A minibinder against a TerB family tellurite resistance protein

The starting design is a helical minibinder of 69 residues that sits with its second and third helices against a TerB family tellurite resistance protein from a Myxococcales bacterium.

Target sequence, possibly one domain of the protein: MTLDDLEPHERLAFAGLVRTMVRADGVLTAAESAALSTLAREVGSLRFWRCMTEAQQALPDMEDLSDAARNVSRPPVQQWIYEVLVGMAAADGNMGEAEGRLLDWLRALWGL

Starting design: DLEAERDVSEETKNMLTFLATFVEEQGVVSLRRFLKTVRDVAPDAKDWPKVARAATSIFRRKLAEYRAQ

A model of the two together, with the target as the first chain:
């Protein structure tokens, strides 16, 4: 799946969730950097980085992120985003507590 | 240097802007570490000197903004 397959509000939620995941422990590791590089290439790097910057501006708080995530209604998109985030959380071989809480919250939100 | 930032593609500028949000409040996050992160995220950058100049400009501006808080 690429970002061209997503609607604009789905891209916003996706980028906001990826941003929140990589910021969960406050440090961007080499493993996370490589995962971002791979993800950007797989989903379309031009639009990916634009969406990442837009999400930072549009979704500054968890309330904004929560609203954006609730607007993602297509089950295949929900499942794909969740799987991407799991892959990112596992990039260094271990999942942090904050990363796990984000994934648990999202799974509950979308009924996954 | 703002001119260096204008010399890179919009894709690259957006990437650098996002990565610069990891500048820490400790004030010890070095330019060297930031440039390594940029290298790790974009290992295939065709014109690294140009990217590094833009990254340096963005890093310094972000650090100054952080210190002014």
């Amino acid at each position: 799946m690429t970002l061209d397959d997503l609607e604009p509000h789905e891209r916003l939620a996706f980028a906001g969730l990826v941003r929140t995941m990589v910021r969960a422990d406050g440090v961007l590791t080499a493993a996370e950097s490589a995962a971002l590089s791979t993800l950007a290439r797989e989903v379309g790097s031009l639009r990916f980085w634009r969406c990442m910057t837009e999400a930072q501006q549009a979704l500054p708080d968890m309330e904004d992120l929560s609203d954006a995530a609730r607007n993602v209604s297509r089950p295949p998109v929900q499942q794909w985003i969740y799987e991407v985030l799991v892959g990112m959380a596992a990039a260094d071989g271990n999942m942090g507590e904050a990363e796990g809480r984000l994934l648990d919250w999202l799974r509950a939100l979308w009924g996954l | 240097d703002l001119e260096a930032e204008r010399d890179v593609s919009e894709e690259t500028k957006n990437m650098l802007t996002f990565l610069a949000t990891f500048v820490e409040e400790q004030g010890v996050v070095s330019l060297r570490r930031f440039l390594k992160t940029v290298r790790d995220v974009a290992p295939d950058a065709k014109d690294w000197p140009k990217v590094a100049r833009a990254a340096t400009s963005i890093f310094r501006r972000k650090l100054a903004e952080y210190r002014a808080q």

On the binder's second helix, Asn14, Met15 and Phe18 gather around target Trp49, while Phe22 lies against target Val22, Arg23 and Leu28. Binder Glu11 and Thr21 hydrogen-bond to target Ser45 and Arg23, respectively. From the third helix, Thr37 meets target Leu28, and Val41 meets target Ser33, Ser37 and Trp49.

All structures and binding effects here are computed, not measured. Each step edits the current lead, the best binder so far, which at first is the starting design.

The first edit is Leu19Met, in the second helix. Judged against the current lead, it confers greatly diminished predicted binding. The leucine only grazes target Leu28, yet with methionine the binder cannot be placed reliably. So light a contact does not explain the loss, and the edit is dropped.

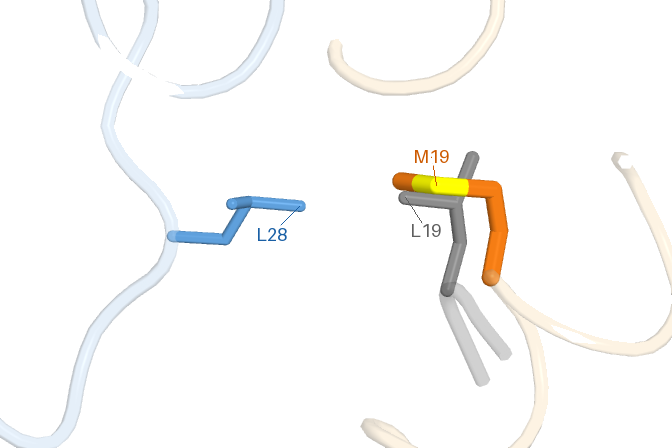
Leu19Met near target Leu28, with the old side chain in gray, the new one in orange and target residues in blue. Only one of the repeated predictions is pictured each time, with dashes for its possible hydrogen bonds; the discussion ignores those that don't recur across predictions.

Next we look at Glu3Gln with Thr21Ile. The predicted call is enhanced binding. Position 3, in the first helix, has no lasting target contact in either form. Ile21 gives up the hydrogen bond to target Arg23 but still rests on Gln56. Binder Glu25 gains a salt bridge to target Arg19, binder Glu10 reaches target Leu46, and binder Phe18 trades target Val22 for Gln56. Isoleucine suits a helix better than threonine and may help seat this one, though neither edit is tested alone. Both enter the current lead.

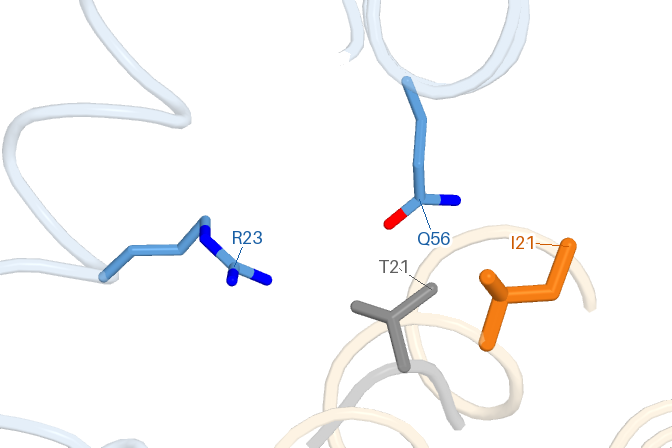
Thr21Ile with target Arg23 and Gln56.

With Glu25Ala and Val41Gln, the binder's modelled hold on the target loosens sharply. Alanine cannot keep the salt bridge to target Arg19, and glutamine puts a longer, polar side chain where valine fits against target Ser33 and Trp49. Either could matter, but no dependable arrangement of the complex emerges. Neither is kept.

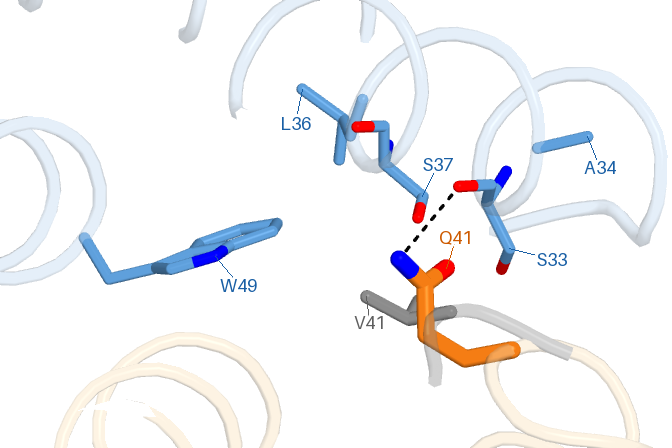
Val41Gln with target Ser33, Ser37 and Trp49.

Predicted engagement of the target by the Phe22Pro variant wanes. The phenylalanine ring covers target Val22, Arg23 and Leu28, whereas proline just brushes target Gly26. Proline also lacks the backbone NH that a helix uses for hydrogen bonding, so lost packing and helix strain probably outweigh the contacts gained nearby. Phe22 stays.

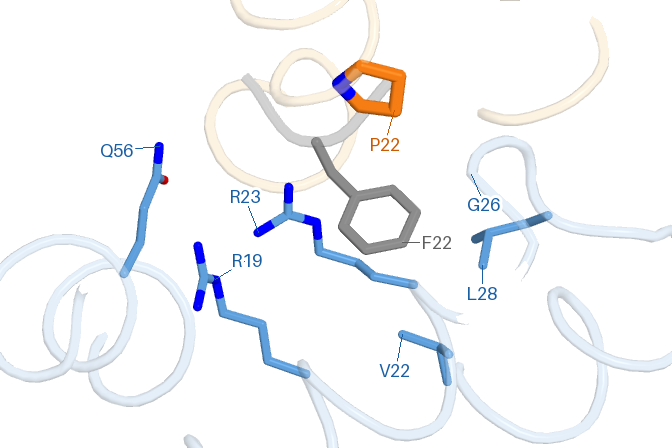
Phe22Pro with target Val22, Arg23, Gly26 and Leu28.

Compared with the current lead, Glu25Gln with Asp40Phe confers much weaker computed binding. At position 25, the salt bridge to target Arg19 becomes a hydrogen bond from a neutral amide. In the third helix, Asp40 skims target Ala30, Ser33 and Ala34, and its replacement settles on Ala30. The cost may lie in the lost charge pairing or in a poorly buried ring, and both edits are discarded.

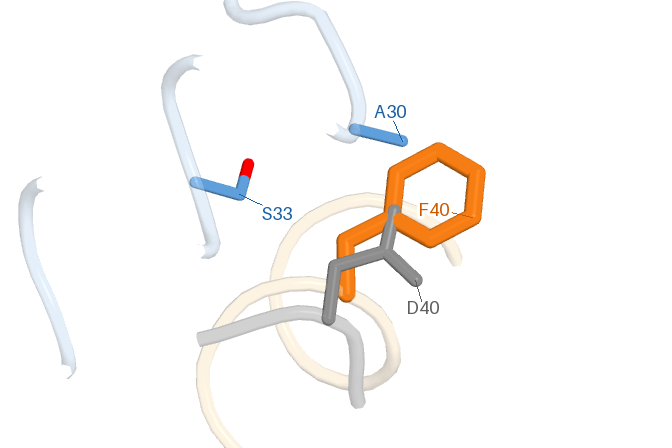
Asp40Phe with target Ala30 and Ser33.

Now consider Glu11Ala with Pro43Lys. The prediction is strongly reduced binding. Ala11 still reaches target Leu46 but loses Ser45. Position 43, in a loop, exchanges a faint contact with target Ser37 for one with Ala34. Glutamate's reach or proline's stiffening of the loop could be what is missed, and the current lead retains both.

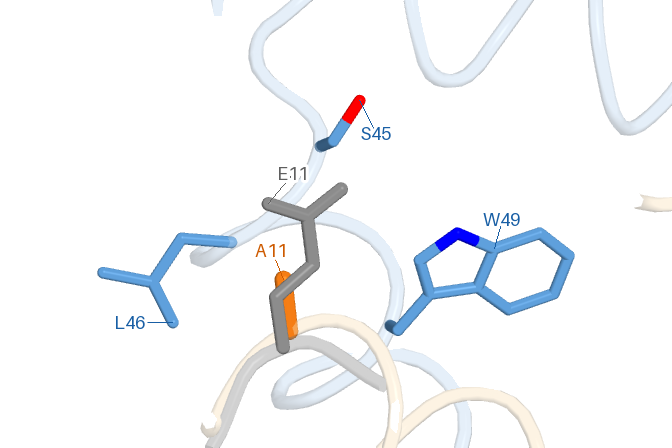
Glu11Ala with target Ser45, Leu46 and Trp49.

With Met15Leu and Phe18Val, the binder's hold is expected to loosen greatly. Both original residues lie on target Trp49, and Phe18 also spans target Arg19, Met52 and Gln56. The variant has no trustworthy placement, but shorter, branched side chains plausibly fail to fill this space despite being hydrophobic. The pair is set aside.

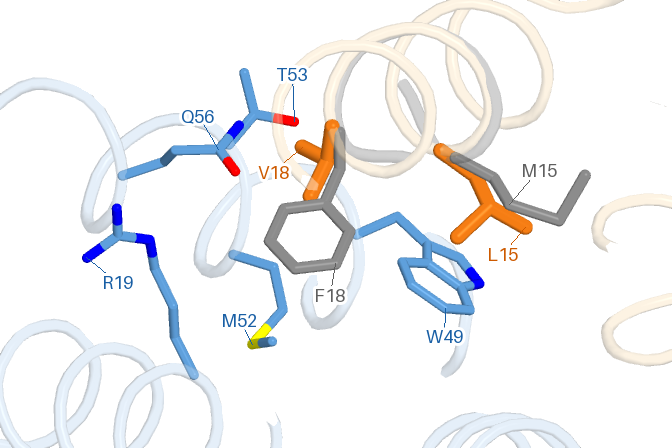
Phe18Val and Met15Leu, laid onto the earlier design's pose, with target Arg19, Trp49, Met52 and Gln56.

Modelled engagement by the variant carrying Lys13Arg and Val29Thr intensifies. Neither position 13, in the second helix, nor position 29, in the following loop, touches the target steadily before or after, so the contacts do not explain the gain. An effect on the binder's own fold is possible. Both edits join the current lead.

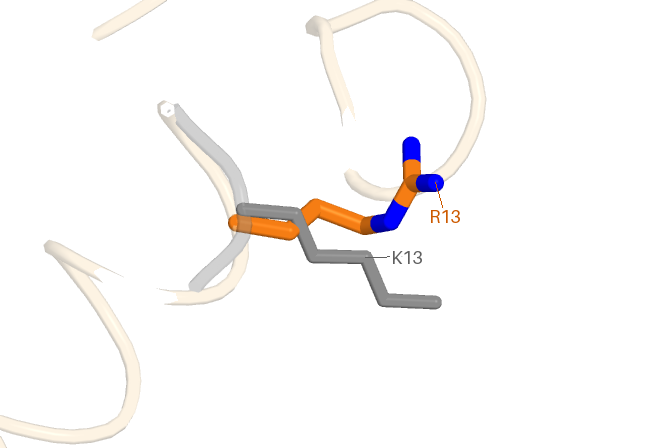
Lys13Arg, with no target residue close enough to be drawn.

Judged against this new lead, Asn14Ala confers improved predicted binding. Asparagine lies against target Trp49 and Arg50 and has a backbone hydrogen bond with Thr53; alanine touches these and target Leu46 only lightly. Binder Glu10 gains packing on target Arg50, while binder Glu11, Phe18 and Gln26 lose theirs on target Leu46, Arg19 and Gly26, respectively. Asparagine may be a liability here, since it is a poor helix former and its amide is costly to bury. Ala14 is carried forward.

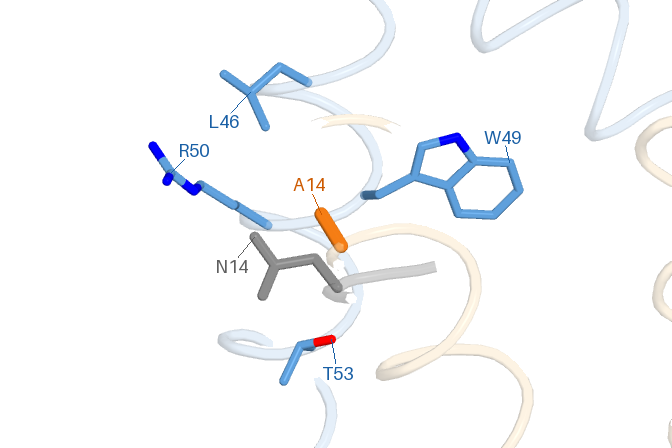
Asn14Ala with target Leu46, Trp49, Arg50 and Thr53.

The next step is Asp40Gln. The predicted call is essentially no change in binding. Both side chains rest on target Ala30, which suggests that this contact does not need a negative charge. The current lead keeps Asp40.

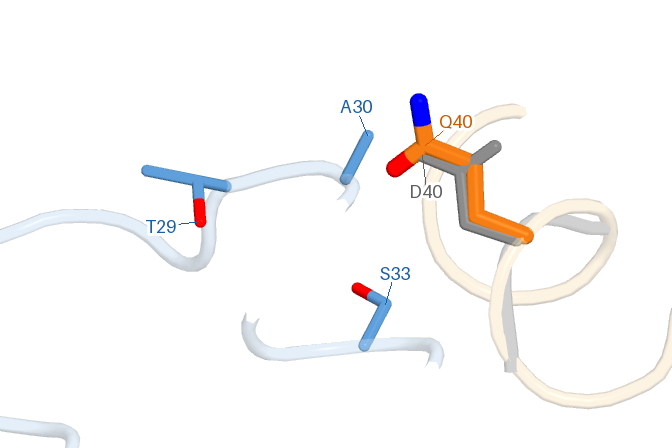
Asp40Gln with target Thr29, Ala30 and Ser33.

With Met15Phe and Val41His, the computed hold on the target slackens severely. Phe15 meets target Trp49 as methionine does. His41 hydrogen-bonds to target Ser33 and Ser37 but lacks valine's contact with Trp49, and binder Phe22 and Asp40 come off target Arg19 and Ala30. The bulkier rings may disturb the fit by more than the hydrogen bonds repay. Neither is adopted.

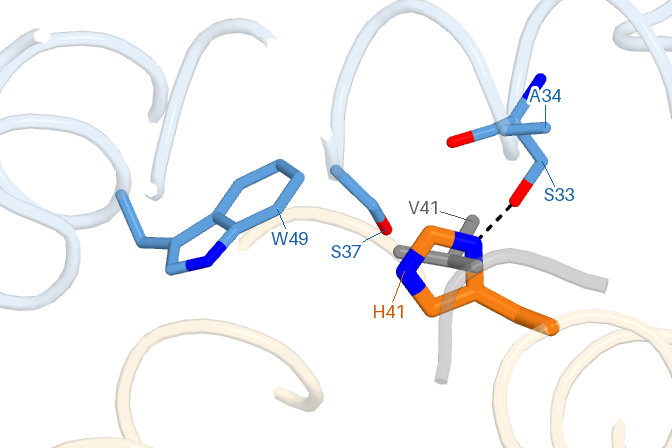
Val41His with target Ser33, Ala34, Ser37 and Trp49.

Predicted engagement by the Gln26Arg variant persists about unchanged. In the second helix, glutamine makes glancing contact with target Arg23, Gly26 and Val27. Arginine lies more firmly on Gly26 but brings its positive charge near target Arg19, and binder Phe22 loses target Arg23. These effects may cancel, and Gln26 stays.

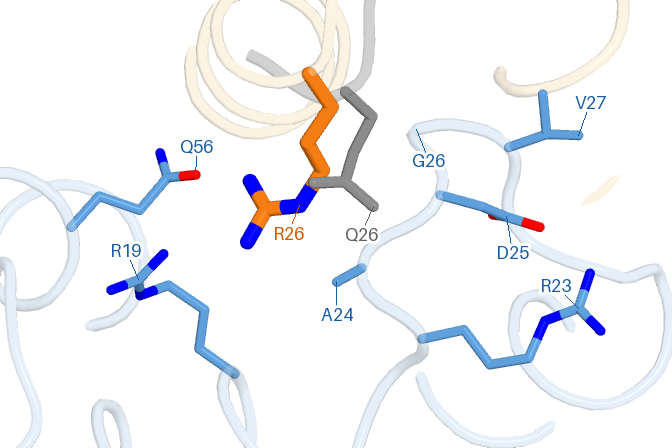
Gln26Arg with target Arg19, Arg23, Gly26 and Val27.

Relative to the current lead, Glu10Arg with Met15Pro confers far poorer modelled binding. Glu10 lies on target Leu46 and forms a salt bridge with target Arg50, which an arginine would tend to repel. Proline removes the methionine from target Trp49 and may kink the helix. These remain inferences, as the variant finds no convincing position on the target. Both edits are dropped.

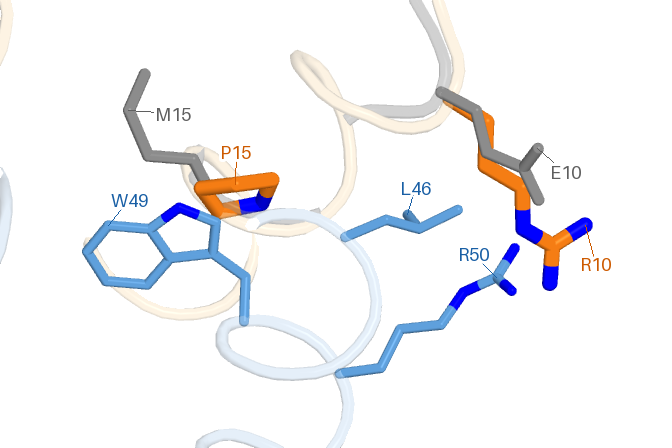
Glu10Arg and Met15Pro, laid onto the earlier design's pose, with target Leu46, Trp49 and Arg50.

We turn to Ala14Tyr, which is predicted to do little or nothing to binding. Tyrosine turns alanine's light touches on target Leu46, Trp49, Arg50 and Thr53 into full packing, with a backbone hydrogen bond to Thr53. Its neighbors both gain and lose: binder Phe18 recovers target Arg19, for example, while binder Glu11 loses its hydrogen bond to target Ser45. Small size alone therefore seems not to be alanine's advantage over asparagine. Ala14 remains.

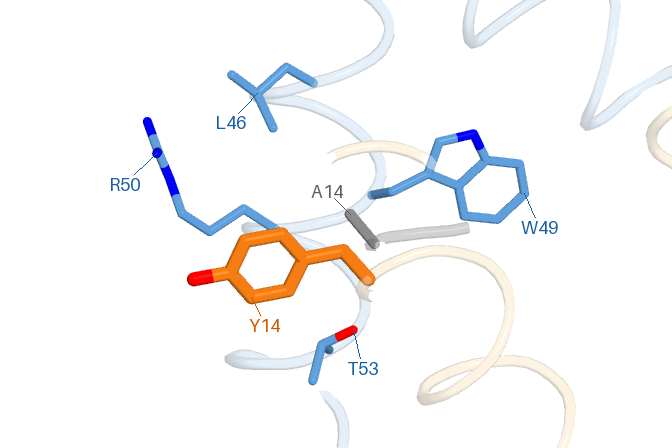
Ala14Tyr with target Leu46, Trp49, Arg50 and Thr53.

With Phe18Gly and Glu25Met, the predicted hold loosens drastically. Phe18 covers target Trp49, Met52 and Gln56, whereas glycine scarcely reaches Trp49 and Thr53. Met25 leans on target Arg23 in place of the salt bridge to Arg19. A gap in the interface, a more flexible helix and the missing charge could all contribute. The current lead stands.

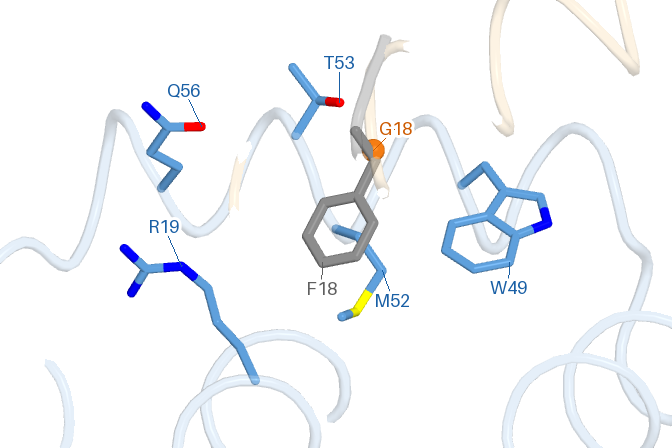
Phe18Gly with target Trp49, Met52, Thr53 and Gln56.

Computed engagement by the variant with Glu10Asp and Phe18Leu falls steeply. Aspartate keeps the charge but has less reach toward target Arg50, and leucine offers no flat ring to target Trp49 and Met52. How this variant sits is uncertain, but the result suggests that length or shape matters in at least one of these positions. Neither edit is kept.

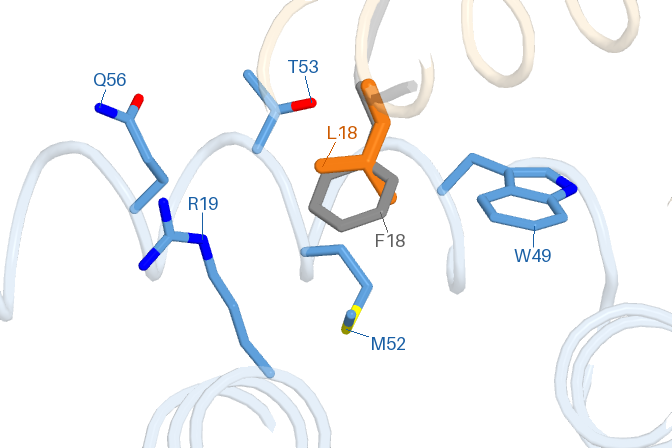
Phe18Leu with target Trp49, Met52 and Gln56.

Set against the current lead, Ala14Trp with Phe18Asn confers greatly diminished predicted binding. Trp14 presses on target Trp49, Arg50 and Thr53, which alanine only skirts. Asn18 still meets target Trp49 and Met52 and hydrogen-bonds to Thr53 and the Trp49 backbone, but no longer reaches Gln56. Binder Ile21 and Phe22 also lose target Gln56 and Leu28. New polar bonds and a nearby ring apparently cannot stand in for Phe18, although tryptophan may carry its own cost. Both are left behind.

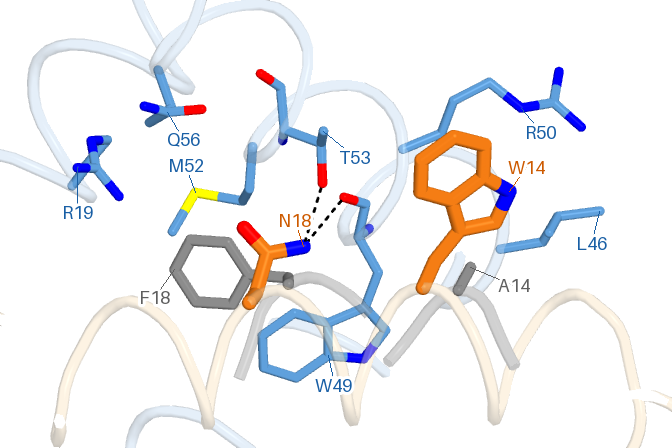
Phe18Asn and Ala14Trp with target Trp49, Arg50, Met52, Thr53 and Gln56.

Take Met15Tyr with Asp40Asn. The predicted call is much reduced binding. Tyr15 keeps contact with target Trp49 and adds a hydrogen bond to Ser33, while Asn40 eases off target Ala30. Binder Val41 loses both its packing on target Trp49 and its backbone hydrogen bond with Ser37. Since a neutral glutamine is tolerated at position 40, crowding by tyrosine is the likelier cause, though it is not isolated. The current lead is unchanged.

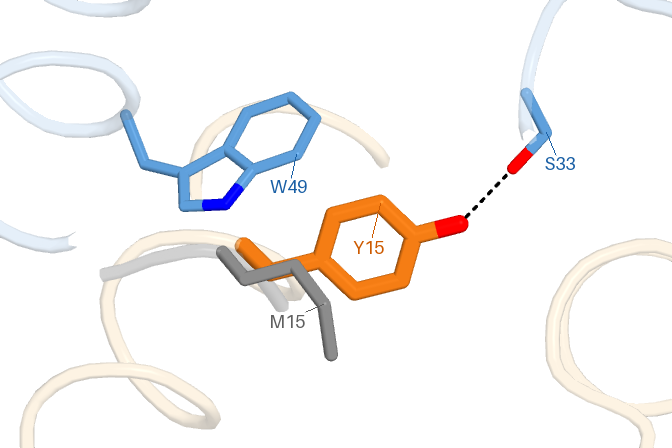
Met15Tyr with target Ser33 and Trp49.

The best design overall carries Glu3Gln, Lys13Arg, Asn14Ala, Thr21Ile and Val29Thr. It is predicted to bind far better than the start, and its interface is modelled with confidence.

Final design: DLQAERDVSEETRAMLTFLAIFVEEQGVTSLRRFLKTVRDVAPDAKDWPKVARAATSIFRRKLAEYRAQ

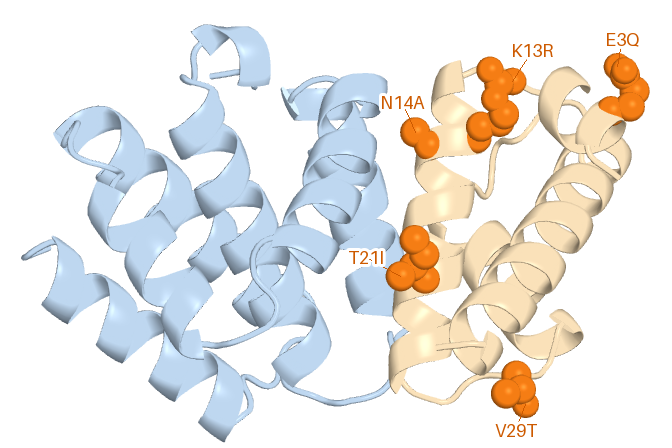
The whole final complex, with the target in pale blue, the binder in pale orange and the side chains that differ from the start as orange spheres.

For this target, the predictions favor a closely fitted hydrophobic center: a flexible methionine at binder position 15, a phenylalanine at 18 and a compact valine at 41, all on target Trp49, with another phenylalanine at 22 over target Val22, Arg23 and Leu28. Around it they favor glutamates at binder positions 10, 11 and 25, facing target Arg50, Ser45 and Arg19, and isoleucine at 21 against target Gln56. Most of these preferences come from paired edits, so their individual weights are uncertain. Binder position 14 does better with alanine than asparagine and also accepts tyrosine, while 26 tolerates arginine and 40 glutamine.

The predictions argue against proline in the second helix, methionine in place of binder Leu19, shrinking Phe18, larger side chains at 15 or 41, and removing or reversing the flanking negative charges. They favor preserving the fit around target Trp49 over trading it for extra hydrogen bonds.